Scientist: The target is a bacterial four helix bundle protein: MSELNETKSTFETLEVWKKARELRKEISILTKALPSDERFRLADQLVRASRSVTANIAEGHGRYHFQENIQFCRQARGSLYEVLDHLTVALDENYISEEEFNILKTKIFVVIKILNGYISYLKKRKGME

The starting minibinder is: PPSLKTRILERVLEKIVEEGLDEGEALQFLFRLIGEEDDDDDEVDATIEEADDTLDGLQAGESPAAVLAELRAND

Here is the predicted structure of the unmutated complex.
């Protein structure tokens, strides 16, 4: 019997999660290009923050109450800003160019905008309870 | 010039008419479009509210093509 009976039922179908996952992959690539002395510093911070974004979205989706989901989404939004802050360090240290930084910043704000829309949707549905 | 709300709703309705999206698929397409636009949070909130109401109407039996035509006529 197939275990794929709900391939569309999990957080994997959420546009916000998909976009956050794309960002997470780009951050992972960036961290592998950082100097070795950053492995347990900037690289670790970026990896943890970017993984926290998708993890919080996924955990919120698994919660029964809309308000719990909203709270996890707000945590994910905070982690997106943490990624941005860590990227300013990468820029300051000249690990990335200003062009690379601006591309990633734009992608972070795309995820934030989708996340804000998702939160707005959840708030509307919560109010309909 | 059409508002963000009108542009996004039109595109969502067109996609539904063209591809037969269910409510969940249409909602995720809506979120994708929101990520593509350069507009403020208040316009996004209004768009979410009207889009959700529109999708509820379609689930209650309204024709996507008729709703699309009405949207265009009021633009």
């Amino acid at each position: 019997m197939s275990e794929l009976n709900e391939t569309k039922s999990t957080f994997e179908t959420l546009e916000v999660w998909k976009k956050a996952r794309e960002l997470r992959k780009e951050i992972s690539i960036l961290t592998k290009a950082l100097p070795s002395d950053e492995r347990f510093r900037l690289a670790d911070q970026l990896v943890r923050a970017s993984r926290s974004v998708t993890a919080n979205i996924a955990e919120g989706h698994g919660r029964y109450h809309f308000q719990e989901n909203i709270q996890f989404c707000r945590q994910a939004r905070g982690s997106l800003y943490e990624v941005l802050d860590h990227l300013t360090v990468a820029l300051d240290e000249n690990y990335i160019s200003e062009e690379e930084f601006n591309i990633l910043k734009t992608k972070i704000f795309v995820v934030i905008k989708i996340l804000n829309g998702y939160i707005s949707y959840l708030k509307k549905r919560k109010g309909m309870e | 010039p059409p508002s963000l709300k009108t542009r996004i709703l039109e595109r969502v309705l067109e996609k539904i008419v063209e591809e037969g999206l269910d409510e969940g698929e249409a909602l995720q397409f809506l979120f994708r479009l929101i990520g593509e636009e350069d507009d403020d949070d208040d316009e996004v909130d209004a768009t979410i509210e009207e889009a959700d109401d529109t999708l509820d109407g379609l689930q209650a039996g309204e024709s996507p093509a008729a709703v699309l035509a009405e949207l265009r006529a009021n633009d």

All structures and outcomes here are computed predictions, not lab measurements.

Where does the binder variant with I34E and D52W land relative to the start?

Colleague: Far below it, with no reliable pose predicted. Binder I34 normally rests against target K113, while D52 touches target Y121 and forms salt bridges with K124 and R125. Either the new charge or the bulky ring could be responsible. The start remains the baseline.

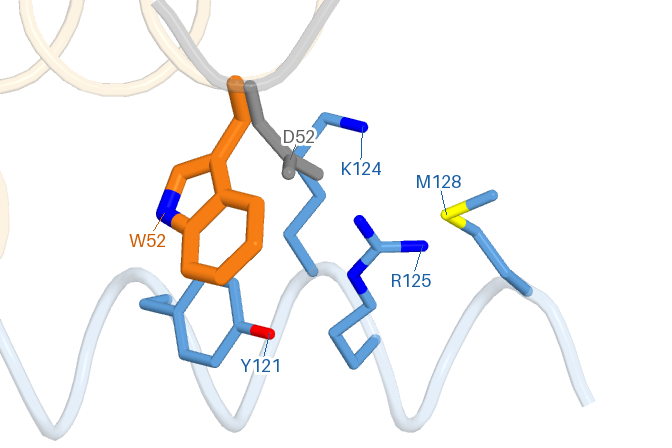
D52W overlaid on the earlier pose, with the old side chain gray, the new one orange and target Y121, K124, R125 and M128 blue. These views use one predicted model apiece and draw its polar contacts as dashes; the description keeps to bonds found in a majority of the models.

Scientist: How does F31L affect the binder?

Colleague: It probably matches the baseline. In the binder's second helix, F31 lies against target E15, G117, Y118 and Y121. Leucine keeps G117 and Y118, so a smaller hydrophobic side chain seems sufficient. The change is not carried forward.

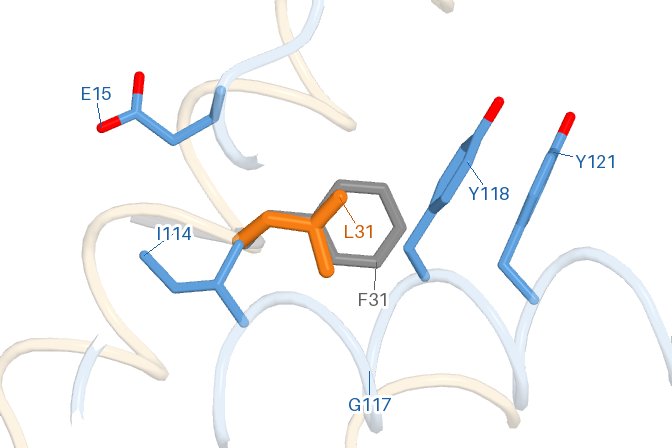
F31L beside target E15, I114, G117, Y118 and Y121.

Scientist: Does D38K cost us any binding?

Colleague: Yes, predicted binding drops, and the pose becomes uncertain. D38, in a binder loop, only grazes target K113. A lysine might repel that lysine, but so faint a contact explains little.

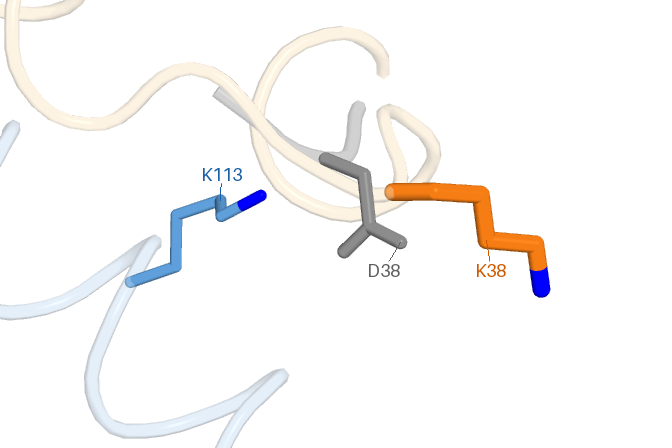
D38K beside target K113.

Scientist: Do F31Q and I34Y together weaken the interaction?

Colleague: Yes, greatly in the prediction, which finds no dependable pose. Glutamine puts a polar group where the binder meets target Y118 and Y121, and tyrosine adds bulk beside target K113. Their effects can't be separated.

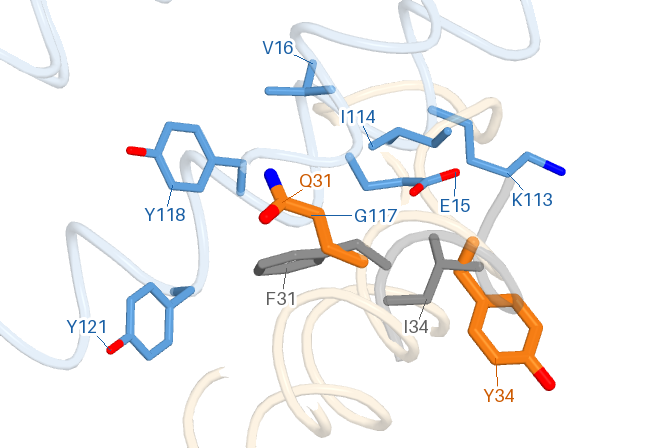
F31Q and I34Y overlaid on the earlier pose, near target E15, K113, G117, Y118 and Y121.

Scientist: Where does D52I land?

Colleague: It is predicted far above the baseline and replaces it. This third-helix position gives up its salt bridges to target K124 and R125, but isoleucine still lies against Y121 and K124 and now reaches M128. A ring, a lysine's carbon stem and a methionine plausibly suit a nonpolar partner. Target K124 also trades its salt bridge with binder D53 for one with D45, and gains contact with binder I48.

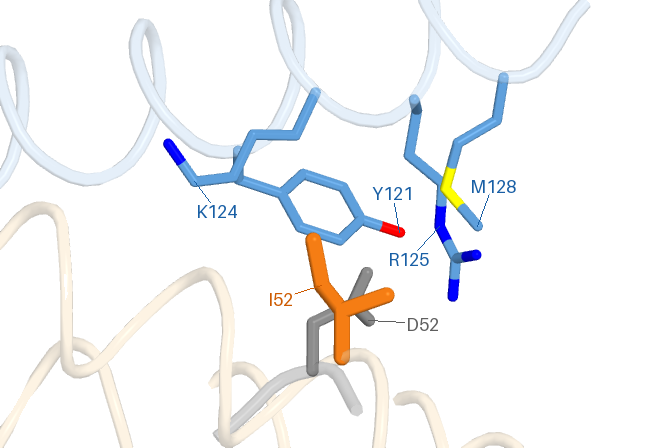
D52I among target Y121, K124, R125 and M128.

Scientist: How does I52M compare with that?

Colleague: Probably on par, so isoleucine stays. Methionine keeps target Y121 and K124 and touches R125 instead of M128, while binder D56 loses its salt bridge to R125. Either hydrophobic side chain appears to serve.

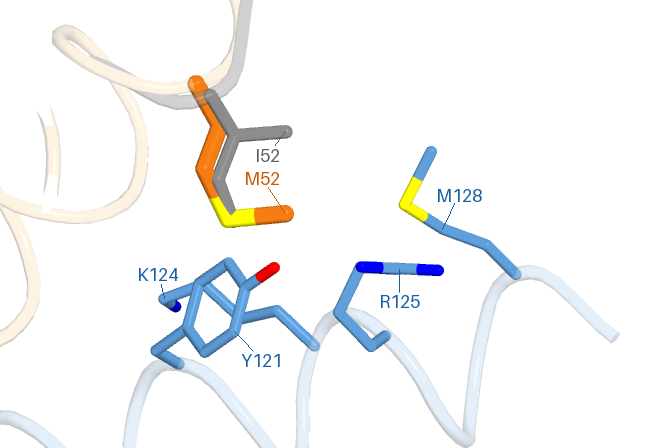
I52M among target Y121, K124, R125 and M128.

Scientist: Is there a cost to G35E with I48Y?

Colleague: Yes, a large loss of predicted binding, with no settled pose. Binder G35 lies just within reach of target V110, K113 and I114, and binder I48 sits against target S120, Y121 and K124. Either larger replacement could crowd the target helix.

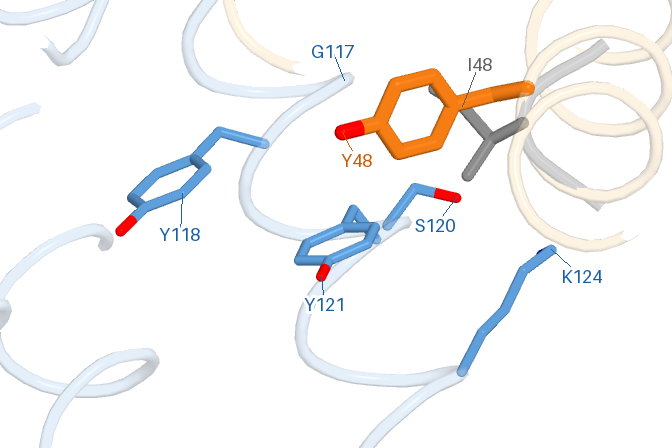
I48Y overlaid on the earlier pose, near target G117, Y118, S120, Y121 and K124.

Scientist: Does I34A weaken the interaction?

Colleague: Yes, the modelled interaction is much weaker. Alanine hardly reaches target K113. Binder F31 also loses target E15, and binder D45 and I48 lose target K124, which pairs with D53 again. Isoleucine's bulk may help seat the whole interface.

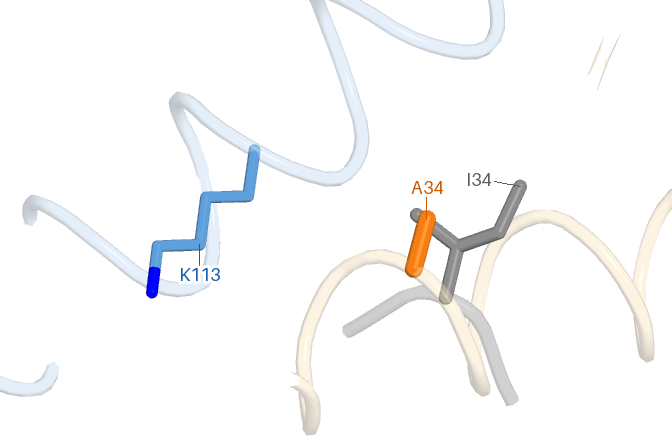
I34A beside target K113.

Scientist: Where does F31L with D45E land?

Colleague: Above the baseline in the prediction, so both changes carry forward. Binder L31 touches target E15, G117 and Y118. E45 only brushes target S120 and K124, giving up aspartate's hydrogen bond and salt bridge. Elsewhere, binder E23 gains a hydrogen bond to target Y121, binder L27 meets Y118, and the backbone of binder I34 bonds to K113. The second helix may settle better, but neither change earns sole credit, since F31L alone was neutral on a different baseline.

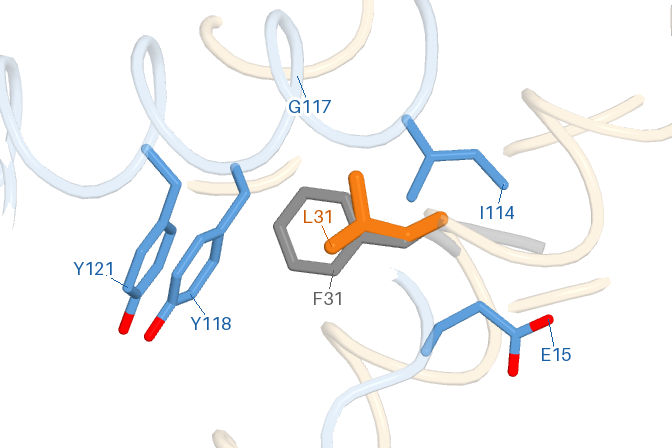
F31L with target E15, I114, G117, Y118 and Y121.

Scientist: How does R32F affect this binder?

Colleague: It probably underperforms the baseline. Both side chains touch target E15, though only arginine complements its charge. Binder E36 gains a salt bridge to target K19, but the binder's loop loses links from D39 to target K113 and from D41 to N116. Which difference matters is unclear.

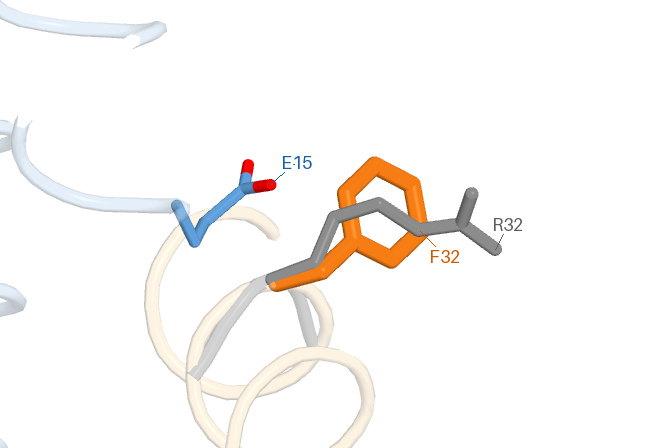
R32F beside target E15.

Scientist: Do E23G and I34L cost us anything?

Colleague: Yes, expected binding falls steeply. Glycine removes binder E23's hydrogen bond to target Y121 and its salt bridge to R125, while leucine scarcely meets target K113. Binder L27 and L31 lose contacts too. Either change could contribute.

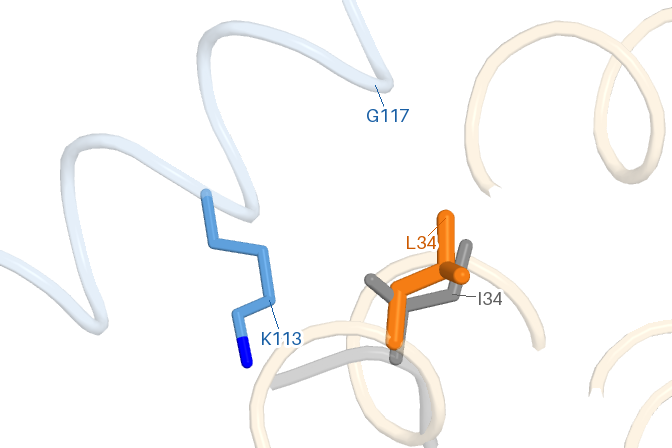
I34L near target K113 and G117.

Scientist: Does I34L alone weaken the interaction?

Colleague: Yes, though the predicted loss is smaller, suggesting that E23G adds harm in the pair. Leucine keeps the backbone hydrogen bond to target K113 but loses the packing against it. Shape appears to matter as well as hydrophobicity, since isoleucine branches closer to the backbone.

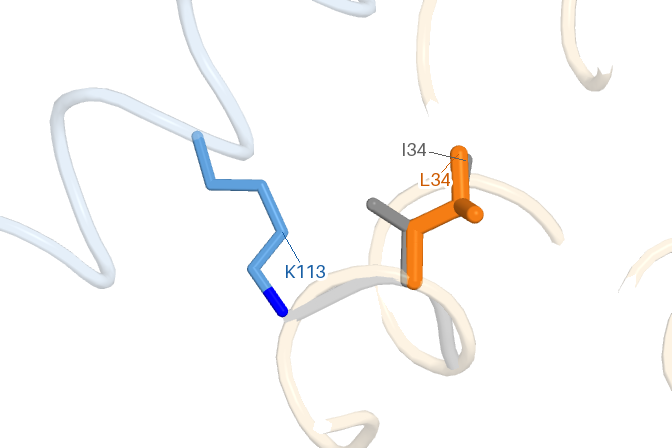
I34L beside target K113.

Scientist: And where does I34D land?

Colleague: Far below the baseline, without a trustworthy predicted pose. An acid might seem a natural partner for target K113, but the short, charged aspartate probably can't replace isoleucine's nonpolar contact with that lysine.

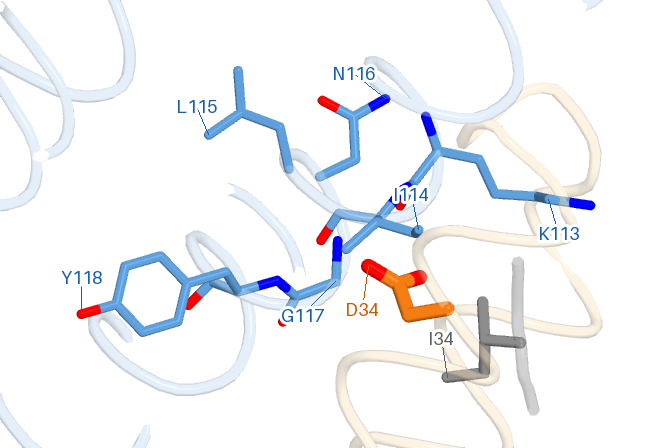
I34D overlaid on the earlier pose, along target K113 through Y118.

Scientist: How does the variant with P1S and I48V fare?

Colleague: It probably falls short of the baseline. Binder position 1 has no lasting target contact either way, and valine touches target G117, S120 and Y121 just as isoleucine does. Binder E23 loses its hydrogen bond to Y121, while binder D53 regains target K124. These contacts offer no clear explanation.

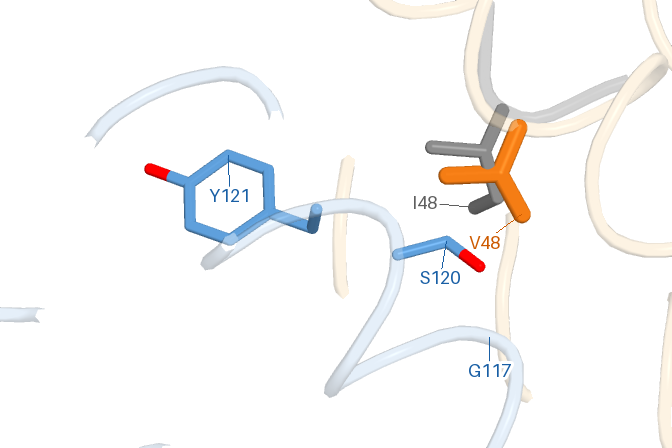
I48V against target G117, S120 and Y121.

Scientist: Do Q28Y and D56P cost any binding?

Colleague: Yes, a great deal in the prediction, and the binder can't be placed reliably. Binder Q28 normally touches target L14 and hydrogen bonds to the E15 backbone, while binder D56 pairs with target R125. Tyrosine may not fit, and proline removes the charge and may distort the third helix.

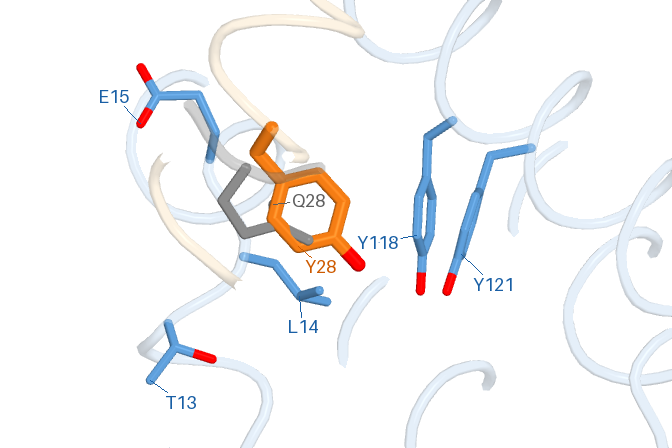
Q28Y near target T13, L14, E15, Y118 and Y121.

Scientist: Do D39L and L55Y weaken the interaction?

Colleague: No, the predicted interaction tightens, and both changes are kept. Binder position 39 trades its salt bridge with target K113 for a glancing contact, and Y55 just reaches target R125, where leucine had no stable contact. Binder E23 now also rests against target Y121, while binder D41 loses its hydrogen bond to N116. The contacts don't reveal which change helps.

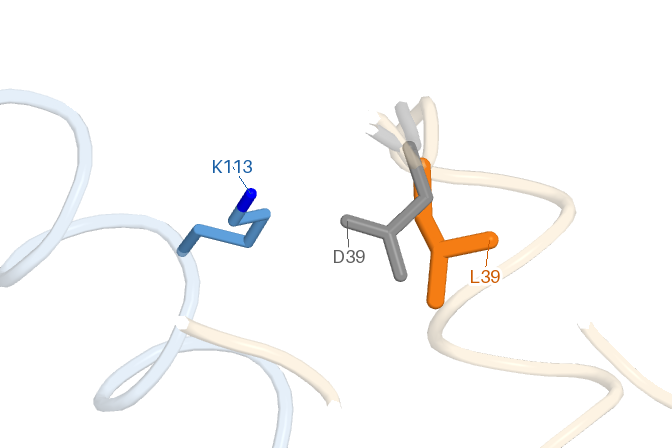
D39L beside target K113.

Scientist: Which design is best overall?

Colleague: That one, carrying F31L, D39L, D45E, D52I and L55Y. It ranks far above the start, with a confidently predicted interface: PPSLKTRILERVLEKIVEEGLDEGEALQFLLRLIGEEDLDDDEVEATIEEAIDTYDGLQAGESPAAVLAELRAND

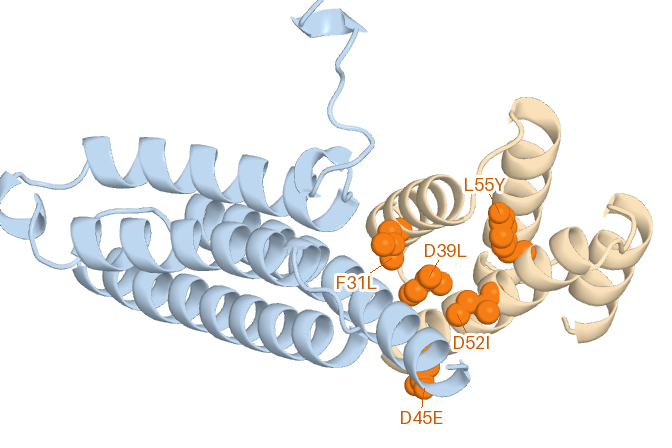
The final complex, with the target pale blue, the binder pale orange and side chains that differ from the start as orange spheres.

Scientist: So what does this target want from a binder?

Colleague: The predictions favor a nonpolar face against the target helix from K113 to M128. On the binder, that means isoleucine at 34, leucine or phenylalanine at 31, and isoleucine or methionine rather than aspartate at 52, supported by L27 and I48.

Around that face, they favor polar partners: binder E23 and D56 for target R125, E49 for target K124, E25 for target K8, and Q28 and R32 beside target E15. Not every salt bridge is needed, since those from binder positions 39, 45 and 52 disappear in improved variants.

They disfavor shrinking, reshaping or charging binder I34, as well as lysine at 38 and phenylalanine at 32. Less certainly, because the evidence comes from paired changes, they also argue against removing E23's side chain, resizing I48, or placing tyrosine at 28, glutamine at 31, glutamate at 35 or proline at 56.